The target was a HEPN domain-containing protein from Thermococcaceae.

Target sequence: MFESSEYERWIKQAERTLQSAERDLQHKDYEWASFKAQQASELAMKAITRALGIILTGHSITKLLKALEEKGIKVPPELYDMAMELDRNYITSRYPLAYSEGSPYEYYSEEIARKLINYSRELIEFAKKIALQKLEENEND

Starting minibinder sequence: MSAEELRAFLEAVVERLRRGFPDDEEIQALLREFAERSREVLPEDEGGRILREYAAIVARLAERGMPRDEIFDILEDIIDGLEVVAERARRR

Folding the sequences together gives this model.
Amino acid sequence: MFESSEYERWIKQAERTLQSAERDLQHKDYEWASFKAQQASELAMKAITRALGIILTGHSITKLLKALEEKGIKVPPELYDMAMELDRNYITSRYPLAYSEGSPYEYYSEEIARKLINYSRELIEFAKKIALQKLEENEND
Amino acid sequence: MSAEELRAFLEAVVERLRRGFPDDEEIQALLREFAERSREVLPEDEGGRILREYAAIVARLAERGMPRDEIFDILEDIIDGLEVVAERARRR
Repeated sequence: MFESSEYERWIKQAERTLQSAERDLQHKDYEWASFKAQQASELAMKAITRALGIILTGHSITKLLKALEEKGIKVPPELYDMAMELDRNYITSRYPLAYSEGSPYEYYSEEIARKLINYSRELIEFAKKIALQKLEENEND
Repeated sequence: MSAEELRAFLEAVVERLRRGFPDDEEIQALLREFAERSREVLPEDEGGRILREYAAIVARLAERGMPRDEIFDILEDIIDGLEVVAERARRR
């Protein structure tokens, strides 16, 4: 059973977080835009898993997608590539230890941030598609 | 070595880290080996590229000292990704 009120709580925050990432992009805060793209994606995937009663902790978007597949949801293979990229950037956008020298902000560009924001948008759209399908299933059964 | 064998190798490393205070040099050597084997074993597609880059990050963290809380997160992410890549290989 799909809990629409739980879905709404999480997806609304995912959309707000993506909007914040887009403002960071405009202000050339590329590492923060990239980090928030991961955060928005995580919230979007949790909107579905939480509405299905699946409780997973942590930041891994890849693990969340696997949990959806285990529930019979078809996940396009390219979303896993996007998830793995976003998961990597959760670490590299914030931790200087990921680099032999310098700080994360020095390694992030408009191109990288824009790509990750686009990935996040794709995951939010995927979540919305799944939510519509699940809400239709609730009404038909 | 396959992506599935890489995943098993990394899971064993995580289990050792979880059980206590392994020798830092031993863990560093294991993670460097993982990164090296990742360059050789992972496919040339997008998933393989992402995981090779992630493995390189692990090697750098091993050389510079590893924050325990963050290393588990990183290693679990890689394990999840290796499962994806291994599944793709089985379907080919």

All structures and binding outcomes described here were predicted by computation, and none was measured in an experiment.

## Step 1

With I57G/V84W, the modelled interface deteriorated sharply. In the starting binder, Ile57 on helix 3 lay against the target's Arg88 and Thr92, and Val84 on helix 4 against its Tyr80. The variant could not be placed reliably on the target. Glycine removes a side chain and destabilizes helices, while tryptophan demands far more room than valine, so either could have been responsible. The starting sequence remained the working design.

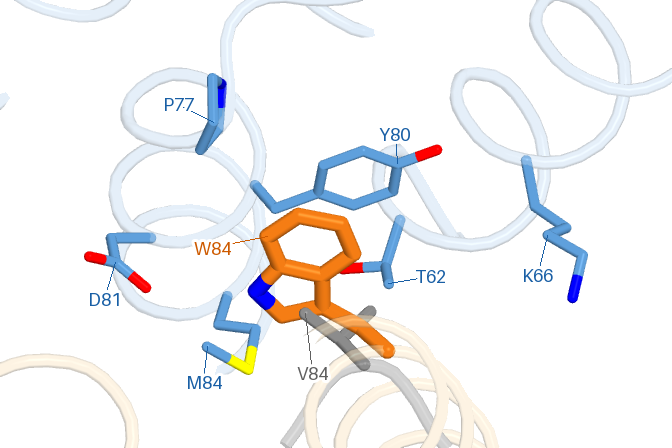
V84W near target Tyr80 and Met84, with the old side chain in gray, the new one in orange and target residues in blue. Here and below, any dashes link polar atoms that lie close in one sampled model; the text counts only contacts that most of the models share.

## Step 2

I50F/Y54L/R64L, all on helix 3, was expected to hurt badly and was discarded. Binder Ile50 had rested on the target's Asp81, Met84 and Glu85, Tyr54 on its Asp87 and Arg88, and Arg64 on its Leu97 and Ser100. No dependable arrangement of the complex emerged. All the new side chains were hydrophobic, which suggests that nonpolar character alone was not enough.

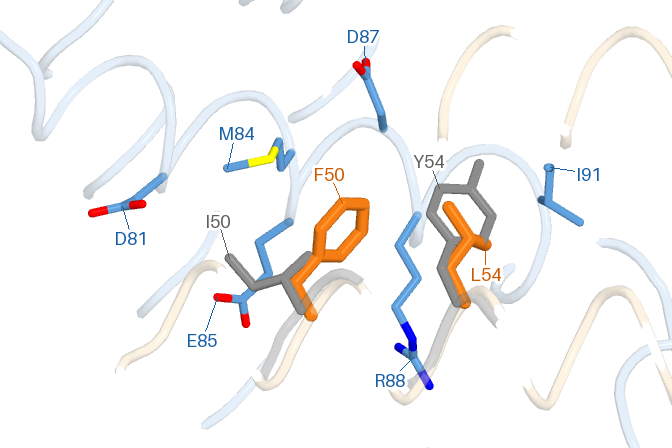
I50F/Y54L beside target Met84, Glu85, Asp87 and Arg88.

## Step 3

The modelled interface deteriorated with I50T/R64Q/D77E, and the working design stood. In the binder, Thr50 kept target Met84 and Glu85 but lost Asp81, and Gln64 kept only target Leu97. On helix 4, Glu77 gave up the aspartate's hydrogen bond to target His59, touched target Ser60 and approached target Asp87, a possible source of repulsion. Binder Arg49 also lost its salt bridge to target Glu85. No single substitution could be blamed.

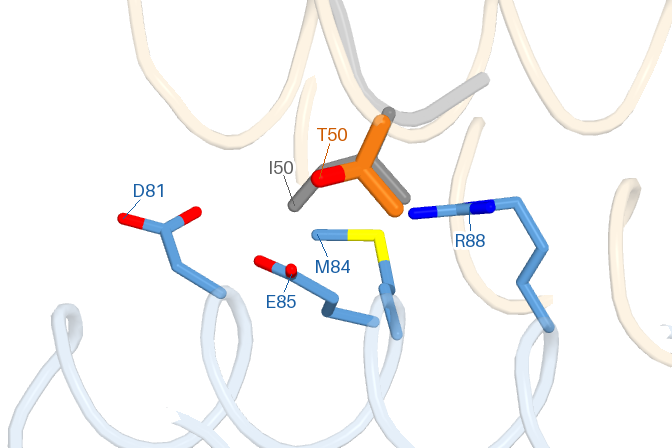
I50T among target Asp81, Met84, Glu85 and Arg88.

## Step 4

R64H left the modelled interface essentially unchanged and was not adopted. Histidine still met target Leu97, though no longer Ser100, and binder Asp80 gained a hydrogen bond to target Ser60. Arginine's length and charge therefore seemed dispensable here.

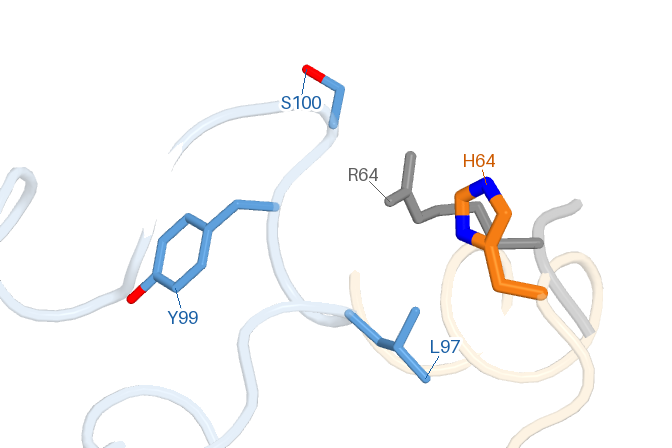
R64H with target Leu97, Tyr99 and Ser100.

## Step 5

R49G/R64M/D73S/E83M was expected to hurt greatly and was set aside. The binder's placement became uncertain. Its Arg49 had formed a salt bridge with target Glu85, and its Glu83 another with target Lys66; its Arg64 had lain against target Leu97, while its Asp73 only grazed target His59. Losing the charge pairs, or putting glycine into helix 3, may have caused the decline.

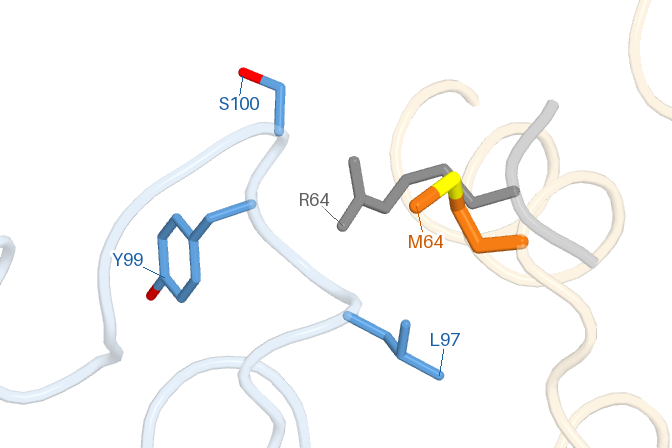
R64M near target Leu97, Tyr99 and Ser100.

## Step 6

A3V/Y54M/G81A improved the modelled interface and became the working design. Binder Met54 kept the tyrosine's contact with target Arg88 but not with Asp87. On helix 4, Ala81 settled against target Met84, which glycine had only brushed, while Val3 on helix 1 had no lasting contact. The binder's Arg64 and Met66 also gained interactions with target Leu97. Alanine plausibly filled a small gap and steadied its helix, although its contribution was not isolated.

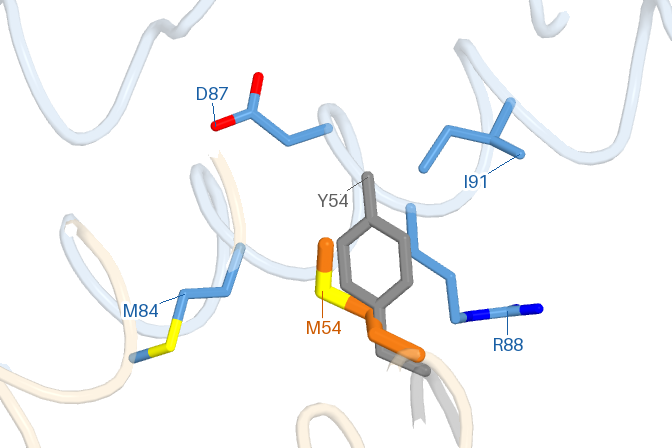
Y54M alongside target Asp87, Arg88 and Ile91.

## Step 7

D80V, on helix 4, was expected to help and was carried forward. In the working design, aspartate had leaned on target Lys63 without forming a salt bridge; valine reached both Lys63 and the neighbouring Thr62. Threonine's methyl group and lysine's hydrocarbon stem offer a nonpolar surface, which probably suited valine better than an unpaired carboxylate.

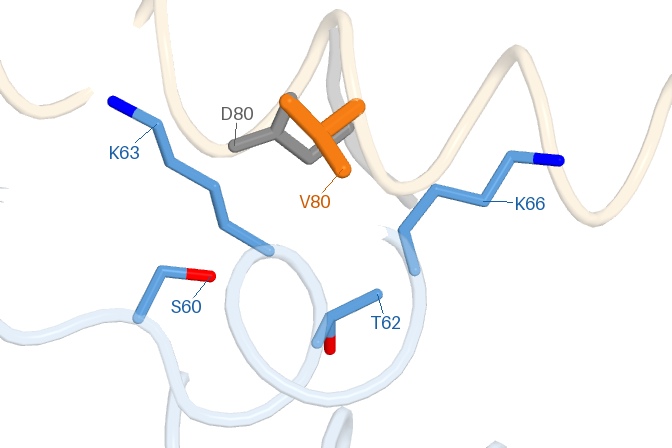
D80V facing target Thr62, Lys63 and Lys66.

## Step 8

E70W made the modelled interface deteriorate, so glutamate stayed. This helix 4 residue had only skimmed target Tyr95, whereas tryptophan lay firmly against it. The added contact does not explain the result, and it shows that touching more of the target need not improve a prediction.

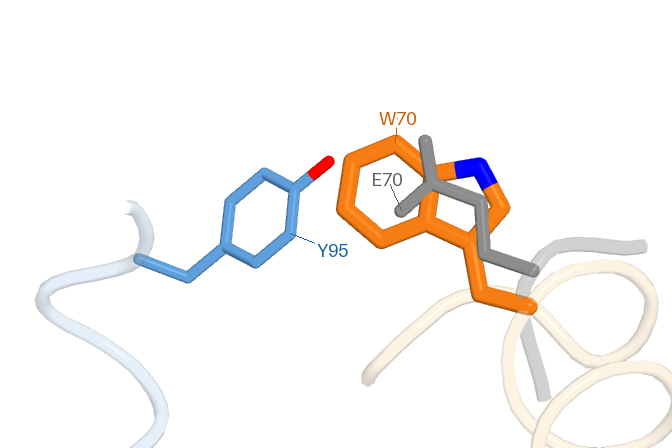
E70W next to target Tyr95.

## Step 9

Under G47I/R49N/R64F/R88N the modelled interface deteriorated severely, and none of the set was kept. The binder's Asn49 lost the salt bridge to target Glu85, and its Asn88 lost both the bridge to target Asp81 and a hydrogen bond to the Pro77 backbone. Its Phe64 still touched target Leu97 but could not donate arginine's hydrogen bonds to the target backbone. Ile47 on helix 3 added bulk against target Asp81 and Met84. Lost polar links and crowding were both plausible causes.

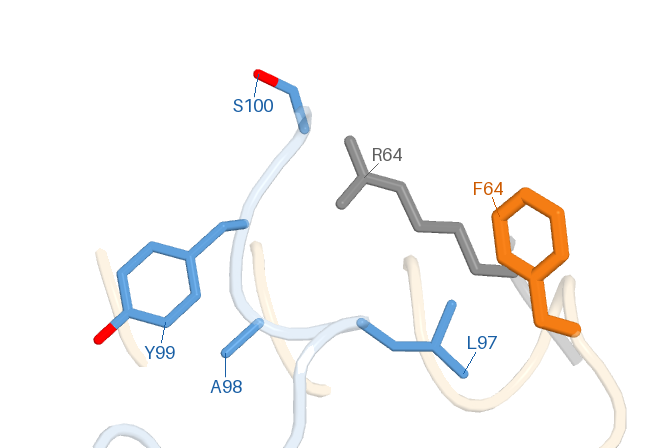
R64F beside target Leu97, Ala98, Tyr99 and Ser100.

## Step 10

M66N/V80Y was expected to hurt and was dropped. Met66, in the loop between binder helices 3 and 4, had covered target Tyr95 and Leu97; the polar asparagine held neither, and binder Arg64 also let go of Leu97. Binder Tyr80 met target Thr62 and Lys63, as valine had. The contacts pointed to the uncovered hydrophobic patch, but tyrosine's bulk could not be excluded.

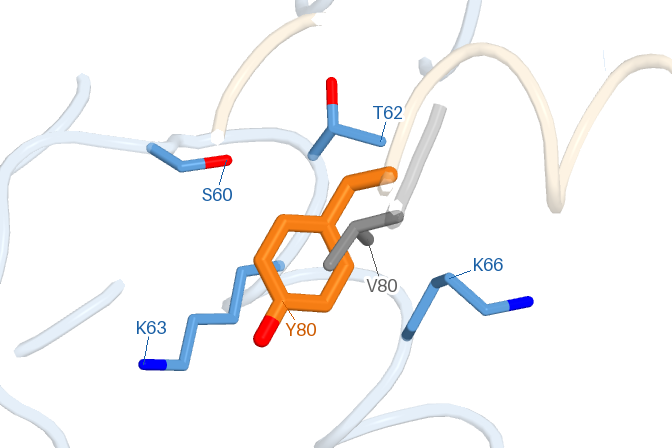
V80Y with target Thr62, Lys63 and Lys66.

## Step 11

I50L caused a large deterioration of the modelled interface, and isoleucine was retained. Leucine preserved the contacts with target Met84 and Glu85 but not with Arg88, and binder Glu46 parted from target Asp81. Because these side chains are isomers, shape was the likely cause: isoleucine branches at the beta carbon, next to the backbone, and leucine one carbon farther out.

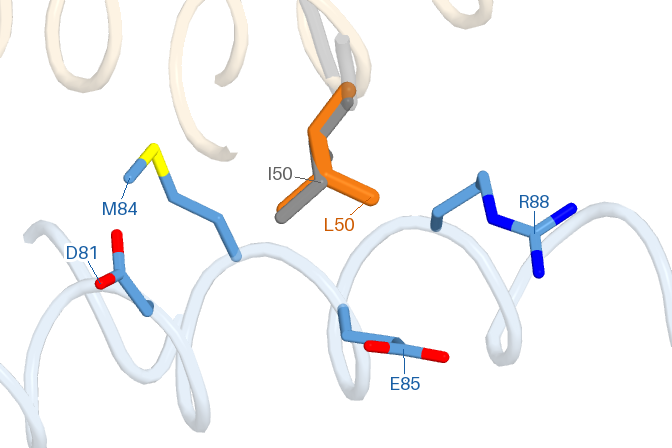
I50L among target Asp81, Met84, Glu85 and Arg88.

## Step 12

E87D was expected neither to help nor to hurt, and the working design kept glutamate. Both acids reached from helix 4 to form a salt bridge with target Lys66. The shorter one avoided the like charge of target Glu69, without evident benefit, so length apparently mattered little.

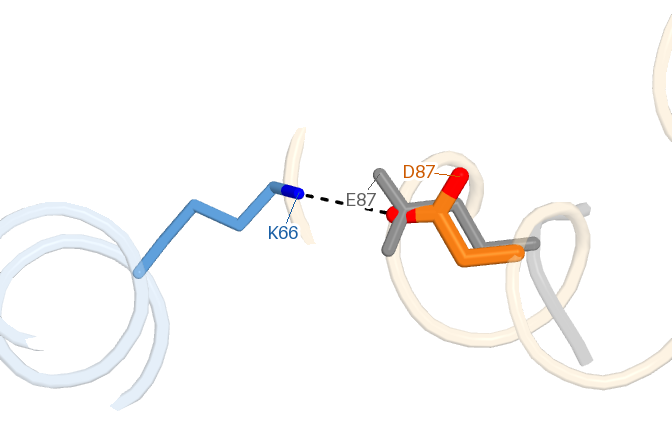
E87D opposite target Lys66.

## Step 13

The modelled interface improved with F9W/E53S, and both were adopted. Trp9 on helix 1, like the phenylalanine before it, made no persistent target contact. Ser53 on helix 3 surrendered a salt bridge to target Arg88 and hardly reached that residue, and binder Arg49 lost its bridge to target Glu85. On helix 4, however, Val80 gained target Lys66 and Val85 gained target Met84. The binder may have settled differently, but the contacts at the substituted positions do not explain the gain.

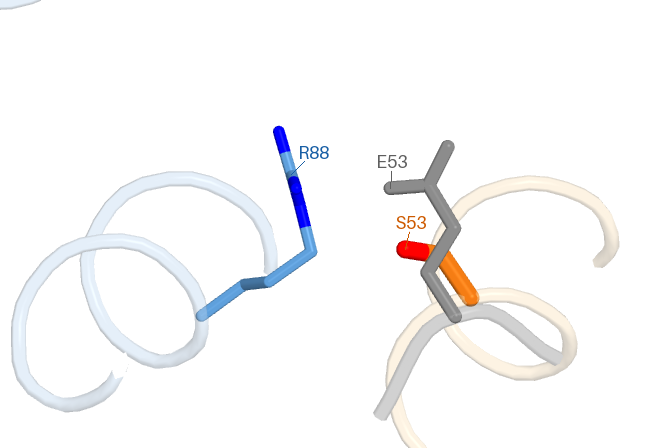
E53S next to target Arg88.

## Step 14

I50W/R64L/V84I was expected to hurt severely and was not kept. Binder Trp50 hydrogen-bonded to the backbone of target Met84 and touched target Arg88, but left Asp81 and Glu85. Binder Leu64 lacked arginine's hydrogen bonds to the target backbone. On helix 4, Ile84 retained target Tyr80, yet both it and Val85 lost target Met84. Added bulk around that methionine may have pushed helix 4 away.

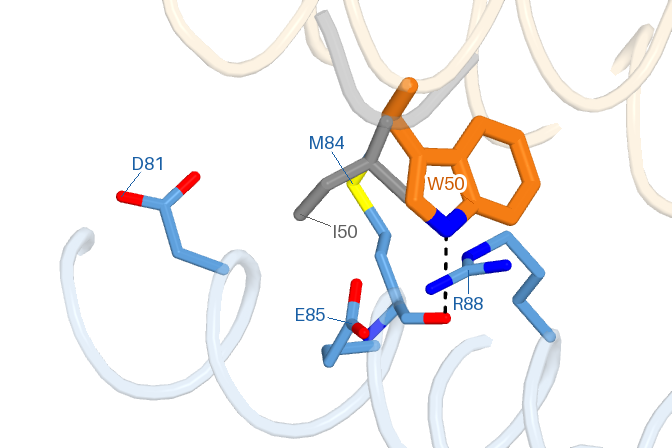
I50W near target Asp81, Met84, Glu85 and Arg88.

## Step 15

With V84G the modelled interface deteriorated drastically, leaving the working design as it was. The binder's valine had spanned target Tyr80 and Met84, and without it no trustworthy binding geometry was predicted. This lone substitution marked the position as important, probably for hydrophobic contact, although glycine may also have loosened helix 4.

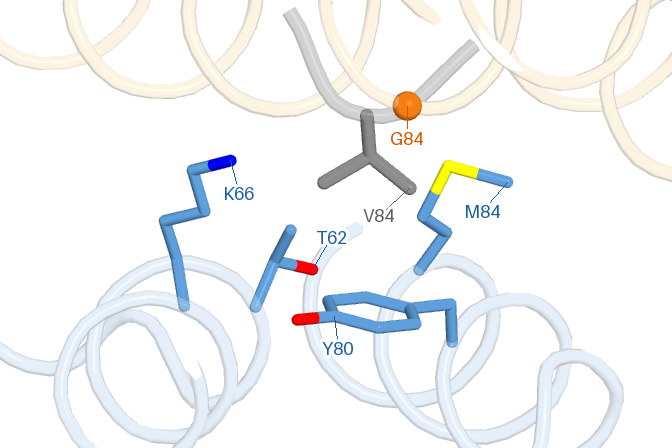
V84G facing target Tyr80 and Met84.

## Step 16

E46P/I50T/R64Q/I74T was expected to help and became the working design. Binder Pro46 kept the contact with target Asp81 while removing a negative charge near target Glu85; proline is often tolerated this close to the start of a helix. Binder Thr50, beta-branched like isoleucine, met the target's Met84, Glu85 and Arg88. The binder's Gln64 stayed on target Leu97 without arginine's hydrogen bonds, and its Thr74 stayed on target Ile91.

Elsewhere, binder Leu61 and Pro67 reached target Tyr95, and binder Glu70 formed a salt bridge with target Arg94. I50T and R64Q had also appeared in the unfavorable set of step 3, a reminder that a group's outcome cannot be assigned to each member.

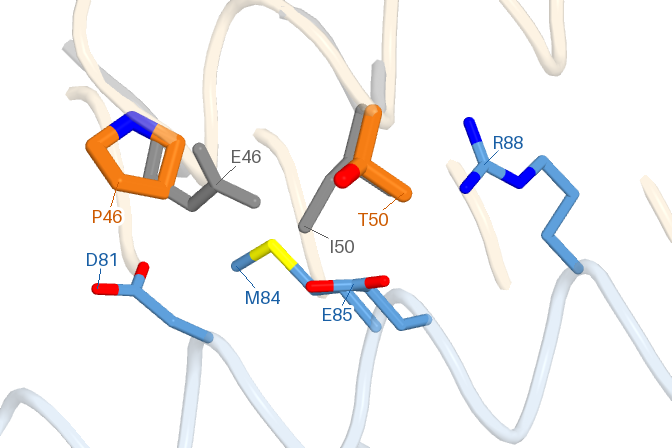
E46P/I50T alongside target Asp81, Met84, Glu85 and Arg88.

## Step 17

F21G/E70D made no appreciable difference to the modelled interface and was not carried forward. Binder position 21, in a loop, had no stable target contact with either residue. Binder Asp70 preserved the salt bridge to target Arg94 and the contact with Tyr95, adding a hydrogen bond to that tyrosine.

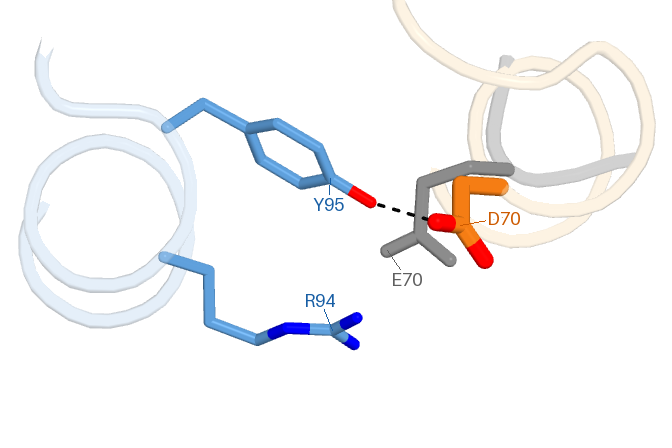
E70D with target Arg94 and Tyr95.

## Step 18

E70D alone was expected to be neutral as well, so glutamate remained. Aspartate again paired with target Arg94, and it hydrogen-bonded to target Tyr95 instead of resting against it. Either acid seemed to serve, making it unlikely that opposing effects had cancelled in step 17.

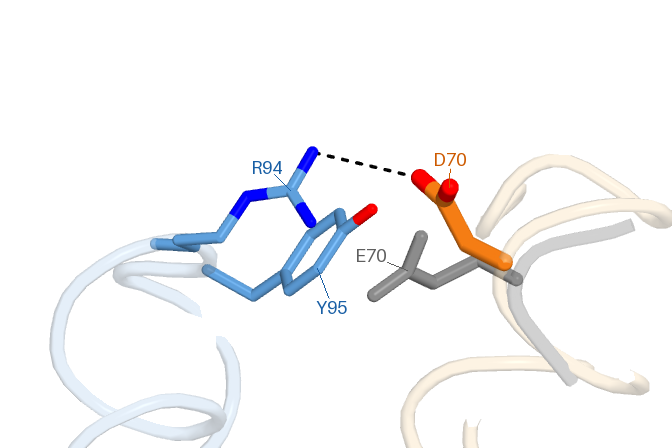
E70D beside target Arg94 and Tyr95.

## Step 19

G47L made the modelled interface deteriorate steeply and was rejected. The backbone of binder Gly47 had hydrogen-bonded to target Asp81. Leucine touched target Asp81 and Met84 but lost that bond, while binder Pro46 separated from Asp81 and binder Pro67 from target Tyr95. Glycine probably allowed helix 3 a close approach that a bulky side chain blocked, consistent with G47I in step 9.

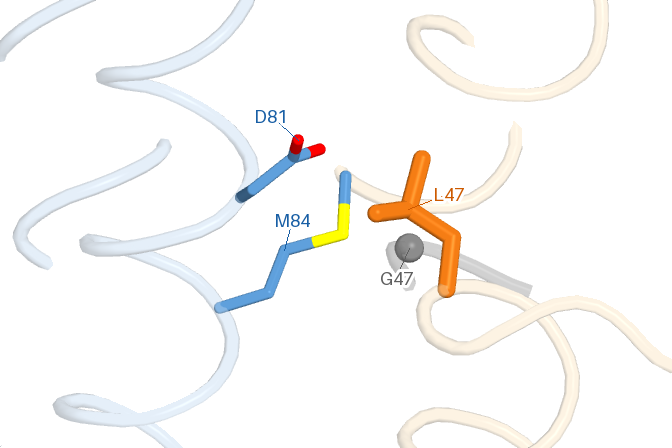
G47L near target Asp81 and Met84.

## The resulting design

The best design was that of step 16, with a modelled interface greatly improved over the start. It carried A3V/F9W/E46P/I50T/E53S/Y54M/R64Q/I74T/D80V/G81A.

Final sequence: MSVEELRAWLEAVVERLRRGFPDDEEIQALLREFAERSREVLPEDPGGRTLRSMAAIVARLAEQGMPRDEIFDTLEDIIVALEVVAERARRR

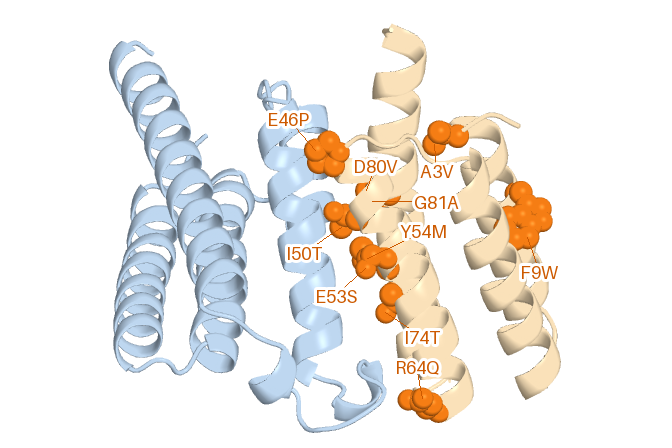
The whole final complex, with the target in pale blue, the binder in pale orange and side chains that differ from the start as orange spheres.

The predictions favored compact binder residues around the target's Tyr80, Asp81 and Met84. Single substitutions gave the clearest support to glycine at 47, a beta-branched residue at 50 and valine at 84, with binder Ala81 and Val85 completing the patch. Nearby, valine was preferred to aspartate at binder position 80, against target Lys63.

The target's Tyr95 and Leu97 formed a second patch, covered by the binder's nonpolar Leu61, Met66 and Pro67 and by position 64, which accepted arginine, histidine or glutamine. Hydrophobic residues at 64 appeared only in unfavorable groups and were never tested alone. Complementary charges bordered these patches: either acid at binder 70 and 87, for target Arg94 and Lys66 respectively, and arginine at binder 88, for target Asp81.

The predictions disfavored bulk at binder position 47, leucine at 50, tryptophan at 70 and glycine at 84. Less certainly, because the substitutions came in groups, they also argued against aromatic residues at 50, larger residues at 84, a polar residue at 66 and the replacement of several salt-bridging residues at once.